Q: The target is the beta subunit of a bacterial tartrate dehydratase/class I fumarate hydratase: MKTYRFTLPLCPADIAPLHISDKVLLTGCLFTARDVAHKRMVDILKRGEKLPLNLAETTLFYCGPSPARPGNICGAIGPTTSSRMDIYTPLLIQNGLRVMIGKGERSIEVQKAIMDFGAIYFVMPGGISAYLSQHIVSCETFLWQELGPEAIHKLWVQDIPVYVAIK

The starting binder is a nanobody: DVQLVESGGGLVQAGGSLGLSCAASGTTLEPLGMGWYRQAPGKQREMVATSFINRPPNYADSAKGRFTISRDNAKNTVYLQMNSLKPEDTAVYYCNYLIEKNPYRVDNYWGQGTQVTVSS

Folding the sequences together gives this model.
């Protein structure tokens, strides 16, 4: 098993040598999105409008962090079940999304979209929440602050372990 | 472009001390993170110590209580004070800077490395 180390965002040359089950250490920015953020993105795209973020440069993390307590960088954080976003994901991939991180399996439709567009889906190991809290450098709301945990949050992370699940 | 220059490595006897430094040039951006990593022959590069804005320093278990990371933002320089050195600390030590280039992108910069050799 080979361990790769990358800064985000990944480019096609970073993705090309990766195989299912490879371990990757990621450093850079993750953008959280859960159910409501996904629906909002898809609704914007279905209206023919431009998203307020660059999907092609976005590393999407299926997560809804809780609010941080005073003095803490971030609240409780860990991946949510990715398949809840499956109904939205093919359209996002068609519109430039390439790198997704979560937990659990994906529908056949999402798997096909990932393979057809040269995207990649990573999963985090079990019990990652304690590790994440020690490796988050900063956490801030990026878009849609009124959505609270469902907002898109930008997380700076260092050396976060993920495994290639679908490529 | 960003360049990192390490200094302070060398040969020291077990129980001794060394101070490493790493100065960055070619950028006016304050890095969000600085760190020291090491690689012994035949092993993967491992974290030794990191210093990030908004977090206390983080140390590998093997370094806790013996090594101290510090930074001088005015000089864009990161330091590693290594005390109570052991032969197991023998490695090439690399400094690392993390710089946000835009809202989506972090660039990772590495020095060329400095050899630390601890004799018994």
């Amino acid at each position: 098993m080979k361990t790769y180390r990358f800064t985000l965002p990944l480019c096609p040359a970073d993705i090309a040598p990766l195989h299912i089950s490879d371990k990757v250490l990621l450093t850079g920015c993750l953008f959280t999105a859960r159910d409501v953020a996904h629906k909002r993105m898809v609704d914007i795209l279905k209206r023919g409008e431009k998203l307020p973020l660059n999907l092609a440069e976005t590393t999407l993390f299926y997560c809804g962090p809780s609010p941080a307590r005073p003095g803490n960088i971030c609240g409780a954080i860990g991946p949510t079940t990715s398949s809840r976003m499956d109904i939205y994901t093919p359209l996002l991939i068609q519109n430039g999304l390439r790198v997704m991180i979560g937990k659990g399996e994906r529908s056949i439709e999402v798997q096909k979209a990932i393979m057809d567009f040269g995207a990649i889906y990573f999963v985090m190991p079990g019990g990652i929440s304690a590790y994440l809290s020690q490796h988050i450098v900063s956490c801030e709301t990026f878009l849609w602050q009124e959505l609270g945990p469902e907002a898109i949050h930008k997380l700076w992370v260092q050396d976060i372990p993920v495994y290639v699940a679908i490529k | 472009d960003v360049q990192l220059v390490e200094s302070g490595g060398g040969l020291v006897q077990a129980g001794g001390s060394l101070g490493l430094s790493c100065a960055a040039s070619g950028t006016t951006l304050e890095p969000l993170g600085m760190g020291w990593y090491r690689q012994a022959p035949g092993k993967q590069r491992e974290m030794v110590a990191t210093s990030f804005i908004n977090r206390p320093p983080n140390y590998a278990d093997s370094a806790k209580g013996r090594f101290t990371i510090s930074r001088d933002n005015a000089k864009n320089t990161v330091y590693l004070q290594m005390n109570s050195l052991k032969p197991e600390d023998t490695a090439v030590y690399y400094c690392n800077y993390l710089i946000e280039k835009n809202p989506y992108r972090v660039d990772n910069y590495w020095g060329q490395g400095t050899q630390v050799t601890v004799s018994s």

Where is the site?

A: It spans target strands carrying T27, V137, F142, K154, W156 and Q158, plus nearby loops and helical residues such as E57 and S133. Numbering is sequential along each chain, with no antibody scheme. All structures and outcomes here are computed predictions, not measurements.

Q: If the starting binder acquires R55→L + L98→T + Y104→K, which way does binding move?

A: Downward, by prediction. Neither version settles into a reliable pose, so contacts cannot explain this step.

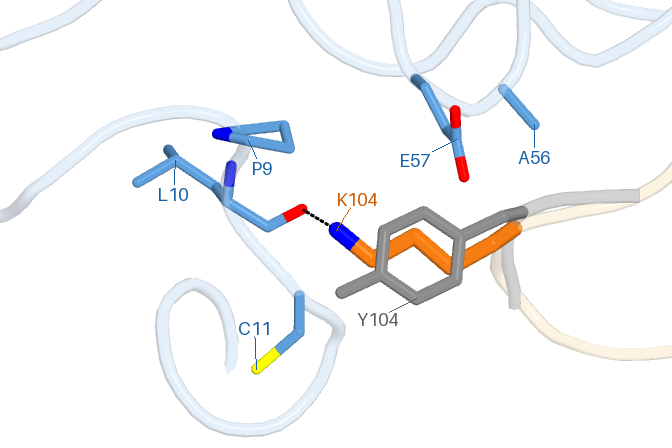
Y104→K near target P9 and E57, with the old binder overlaid on the new pose, the old side chain gray, the new orange and the target blue. Dashes in these pictures mark polar contacts in a single prediction; the text follows the consensus of the predictions, so the two can differ.

Q: Would R105→L, in CDR3, strengthen the grip?

A: No, the predicted grip weakens. A positive charge is removed, but the pose remains too uncertain to say why that might matter.

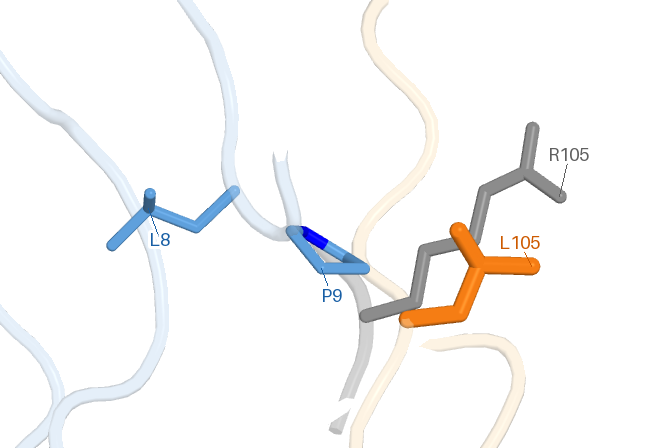
R105→L beside target L8 and P9.

Q: Does P103→V, also in CDR3, make the binder less effective?

A: No, it is predicted to be more effective, and becomes the current lead. A defined pose appears, with V103 against target F142 and K154 and a hydrogen bond from its backbone to K154. Proline restricts the backbone and lacks an amide hydrogen, so replacing it may let the loop fit.

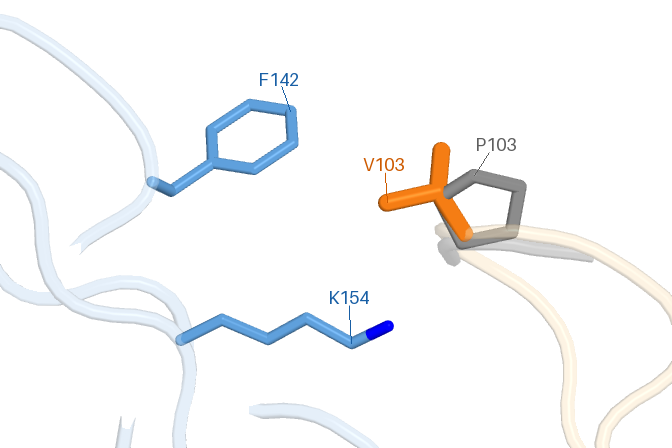
P103→V with target F142 and K154.

Q: How does F52→Y, in CDR2, compare with the current lead?

A: It is predicted to do far better, and is kept. Phenylalanine rests on target V137 and Q158; tyrosine rests on I136 and V137 and hydrogen-bonds to Q158. Binder Y37 and N96 also gain bonds to Q158, and L98 packs against it, though binder R55 and V106 lose contacts with target Q134 and L8. The hydroxyl plausibly suits this mix of polar and greasy neighbours.

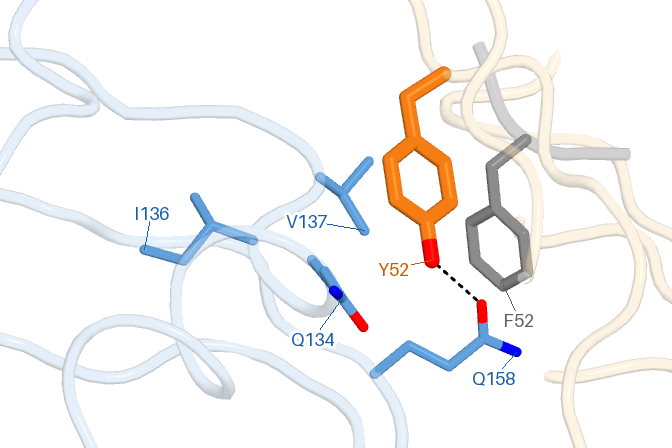
F52→Y with target I136, V137 and Q158.

Q: Suppose the current lead takes R55→D. Where does binding go?

A: Sharply downward in the prediction, with no dependable pose left. This CDR2 arginine hydrogen-bonds to the target backbone at S133 and I136. Aspartate is shorter and negative, and cannot donate such bonds to carbonyls.

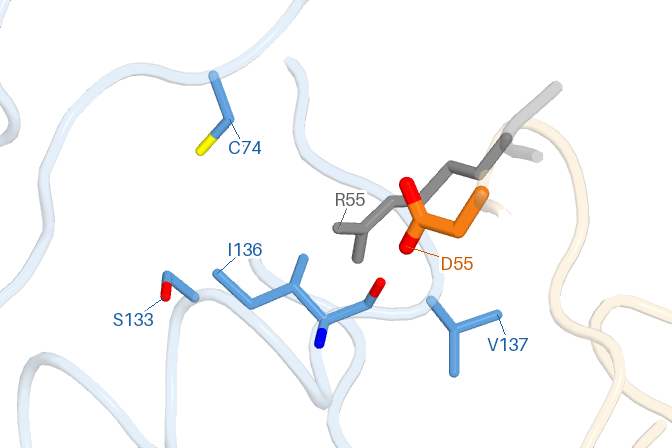
R55→D near target S133 and I136.

Q: Would N54→V, next door in the binder, tighten the hold?

A: No, the modelled hold is much weaker. Asparagine has no lasting target contact, whereas valine meets target I73, and binder R55 gains Q134. However, binder Y52 leaves I136 and L98 leaves Q158. Asparagine may support a loop shape that branched valine disturbs.

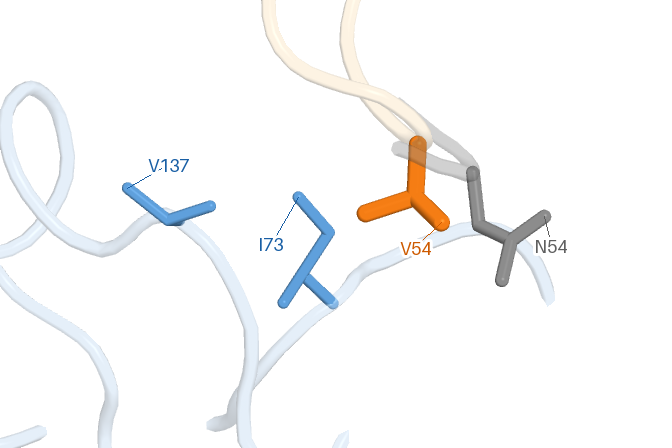
N54→V with target I73 and V137.

Q: Does N54→V + N102→S + V106→A render the binder less effective?

A: Yes, less effective, as computed. V54 again meets target I73, with the same losses at Y52 and L98, and binder V103 stops packing on K154. In CDR3, residue 102 only grazes target W156 either way, while the smaller A106 keeps W156 but loses T27. The drop is milder than with N54→V alone, so the other two together may soften it.

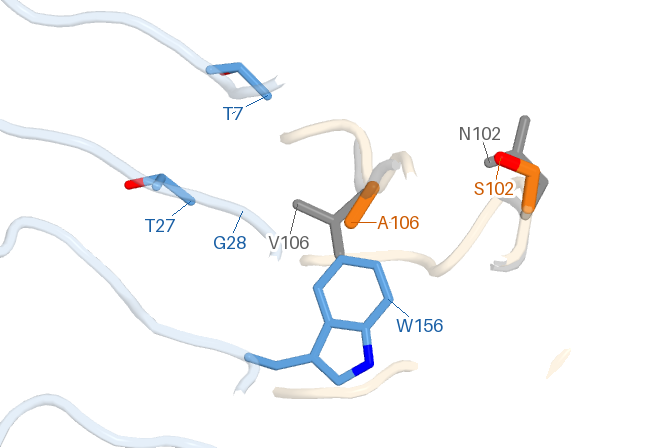
V106→A and N102→S with target T27 and W156.

Q: How does V106→S measure up?

A: It is expected to fall far short of the current lead, and the pose becomes uncertain. Valine lies against target T27 and W156, and a small polar side chain is probably a poor partner for the tryptophan ring.

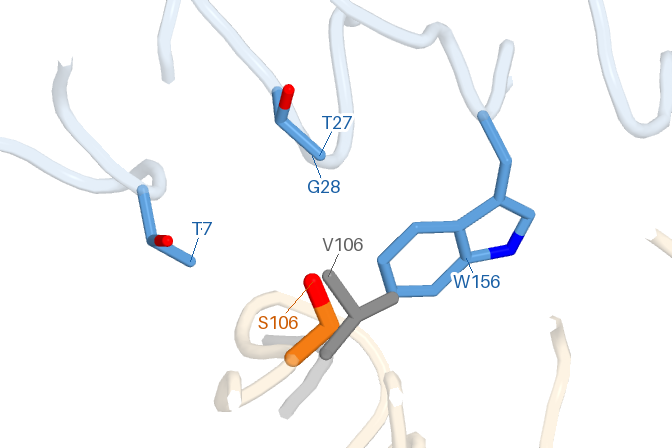
V106→S near target T27 and W156.

Q: With Y52→K, which direction would binding take?

A: Steeply downward, most likely. Lysine lies against target Q158 but gives up tyrosine's hydrogen bond there and its packing on I136 and V137. Binder N96 also loses its bond to Q158, although L98 and V106 pick up target T27 and G28. A flexible, charged chain seems a poor replacement for the ring.

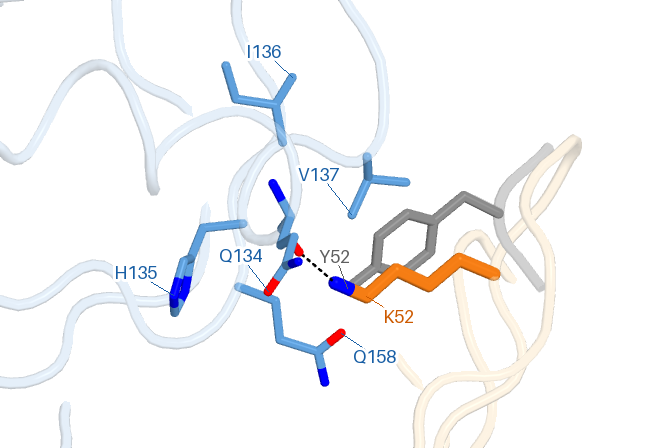
Y52→K with target I136, V137 and Q158.

Q: Would Y52→V + I53→S + V106→I strengthen binding?

A: No, predicted binding weakens greatly. V52 keeps target V137 but reaches neither I136 nor Q158, and S53 loses isoleucine's faint touch on V137. I106 trades target T27 for G28 and C29 while keeping W156. Losing the ring is a plausible cause, but this step does not isolate it.

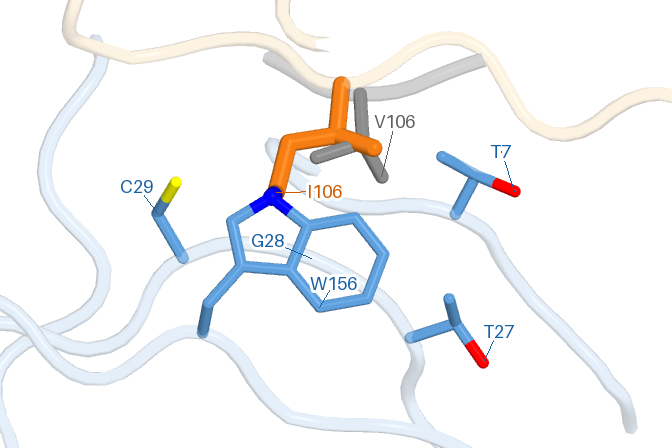
V106→I with target T27, G28, C29 and W156.

Q: Is the binder less effective with R55→G + V103→Y?

A: Yes, the prediction is that it is. G55 merely brushes target I73, without arginine's bonds to S133 and I136. Y103 keeps the backbone bond to target K154 but loses valine's packing on F142 and K154. Binder E100 loses its salt bridge to K154, while N58 gains contact with Q134. Either substitution could be responsible.

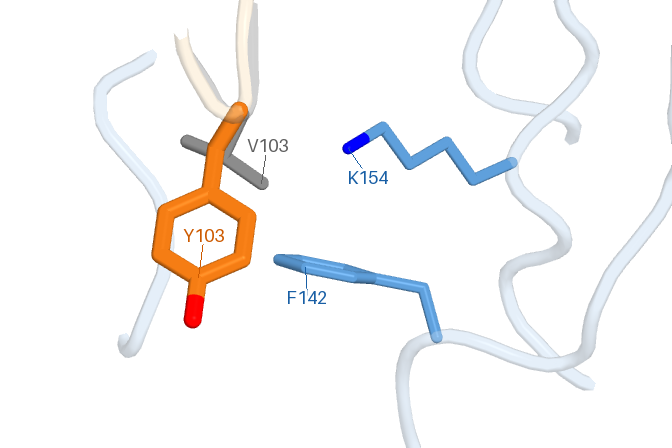
V103→Y with target F142 and K154.

Q: How does Y52→D + N58→H fare against the current lead?

A: It is predicted to do far worse, with no trustworthy pose. Binder N58 only grazes target Q134, whereas Y52 has both packing and a hydrogen bond to lose. That points toward the aspartate, though histidine may contribute.

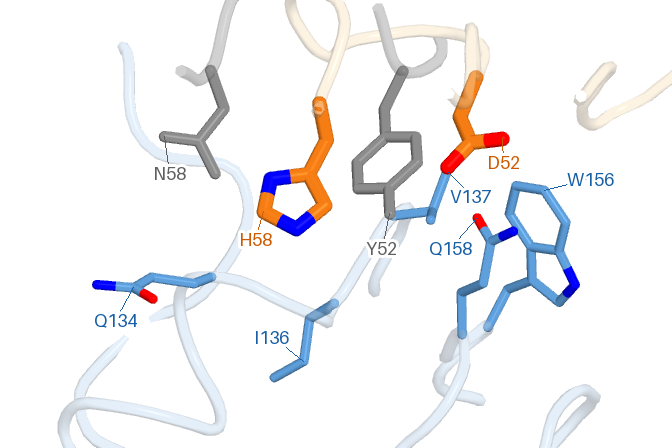
Y52→D and N58→H near target Q134, V137 and Q158.

Q: If the current lead acquires I53→R + N102→S + V106→A, where does binding move?

A: Upward, by prediction, and all three carry forward. Residues 53 and 102 still only skim target V137 and W156, respectively, and A106 keeps W156 without T27. Binder L98 now meets T27, N58 meets Q134 and N108 bonds to Q158. Lost are binder Y37's bond to Q158, V103's packing on K154 and R105's salt bridge to E57. The same CDR3 pair does worse alongside N54→V, so the accompanying CDR2 change seems to matter, but the contacts single out no cause.

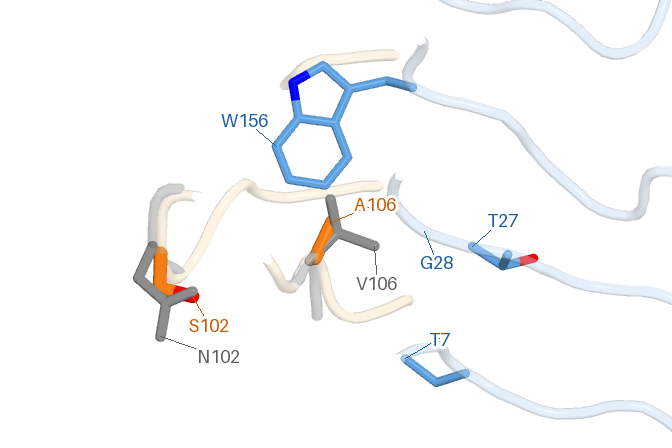
V106→A and N102→S with target T27, G28 and W156.

Q: Would D107→G improve the grip?

A: No, predicted binding stays roughly level, and the current lead stands. Glycine loses only a glancing contact with target T7. Binder Y37 and R105 regain their partners and R45's backbone bonds to target R5, while N58 loses Q134 and both L98 and N108 lose Q158. These exchanges may cancel out.

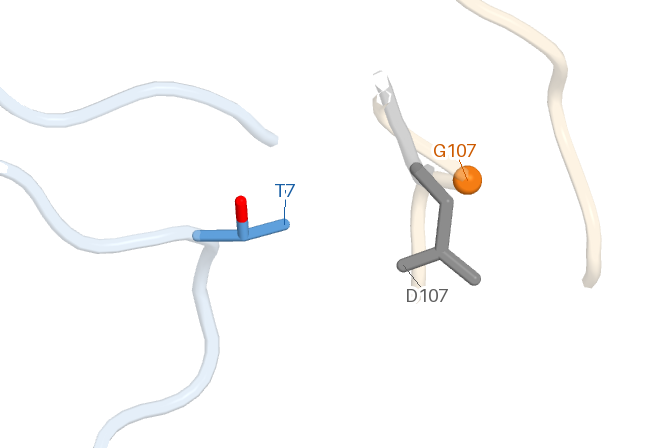
D107→G near target T7.

Q: Does L98→E make the binder less effective?

A: Yes, much less in the prediction, which no longer gives a clear pose. This CDR3 leucine nestles against target T27 and Q158. Glutamate would probably bury a charge with nothing to balance it.

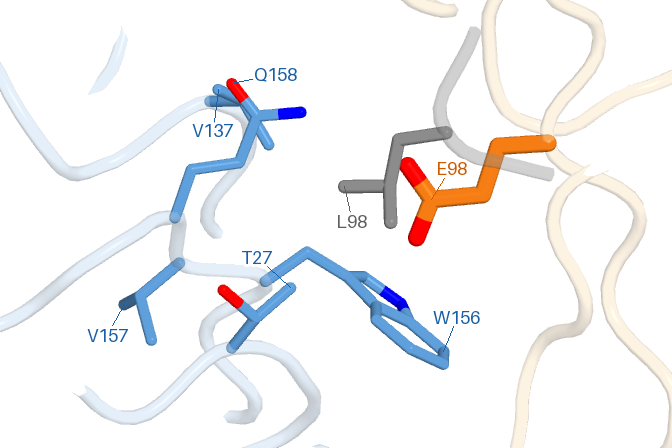
L98→E near target T27, W156 and Q158.

Q: How does G33→A + A106→L compare with the current lead?

A: It is predicted to outperform it, and is kept. Residue 33, in CDR1, just brushes target V137 in both forms, while L106 extends alanine's W156 contact to T27 and G28. Binder Y37 regains its bond to Q158 and R105 its salt bridge to E57. Binder N58 stops packing on Q134, and Y52 loses both I136 and its Q158 bond, so that bond appears dispensable here. Leucine's fuller fit is a likely help, but neither substitution is tested alone.

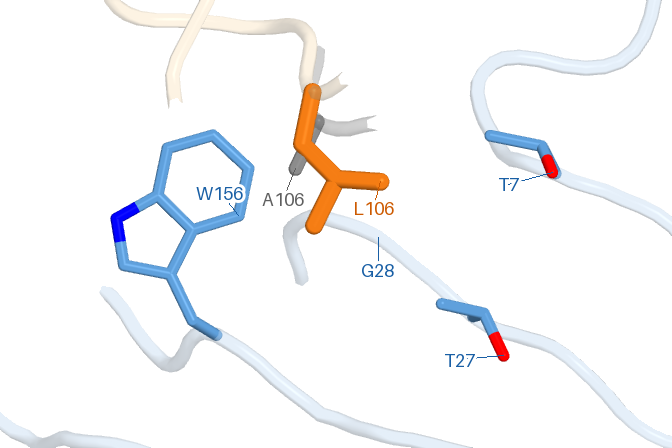
A106→L with target T27, G28 and W156.

Q: Which design comes out best overall?

A: This last one, which has a confident modelled interface and is predicted to bind far better than the start. It carries G33→A + F52→Y + I53→R + N102→S + P103→V + V106→L: DVQLVESGGGLVQAGGSLGLSCAASGTTLEPLAMGWYRQAPGKQREMVATSYRNRPPNYADSAKGRFTISRDNAKNTVYLQMNSLKPEDTAVYYCNYLIEKSVYRLDNYWGQGTQVTVSS

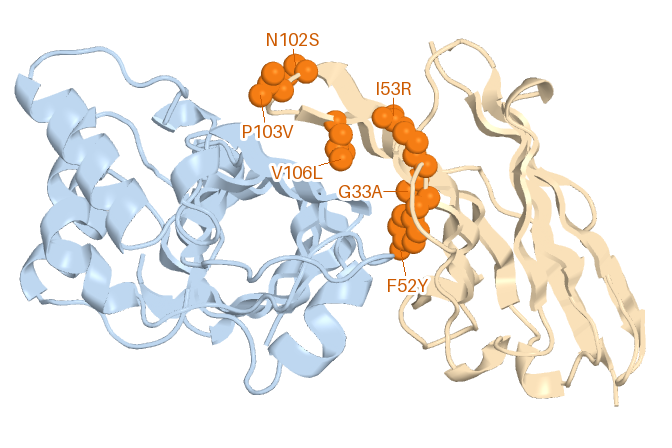
The final complex, with the target pale blue, the binder pale orange and side chains that differ from the start as orange spheres.

Q: What does this target want from a binder?

A: The predictions favor nonpolar side chains on its strands: binder L98 against T27 and Q158, L106 against T27, G28 and W156, and V103 against F142. They favor tyrosine at binder 52, over target V137, and arginine at 55, bonding to the target backbone at S133 and I136.

In the final model, polar partners complete the interface. Binder Y37 and N96 bond to target Q158, while binder E100 and R105 form salt bridges with K154 and E57. Binder L32 adds packing on W156, and Y104 lies against target F31, N54 and E57, though several of these residues are never varied alone.

On the binder, the predictions argue against proline at 103, serine at 106, an acid at 55 or 98, and a small or charged residue at 52. They also disfavor valine at binder 54, even though it adds a contact.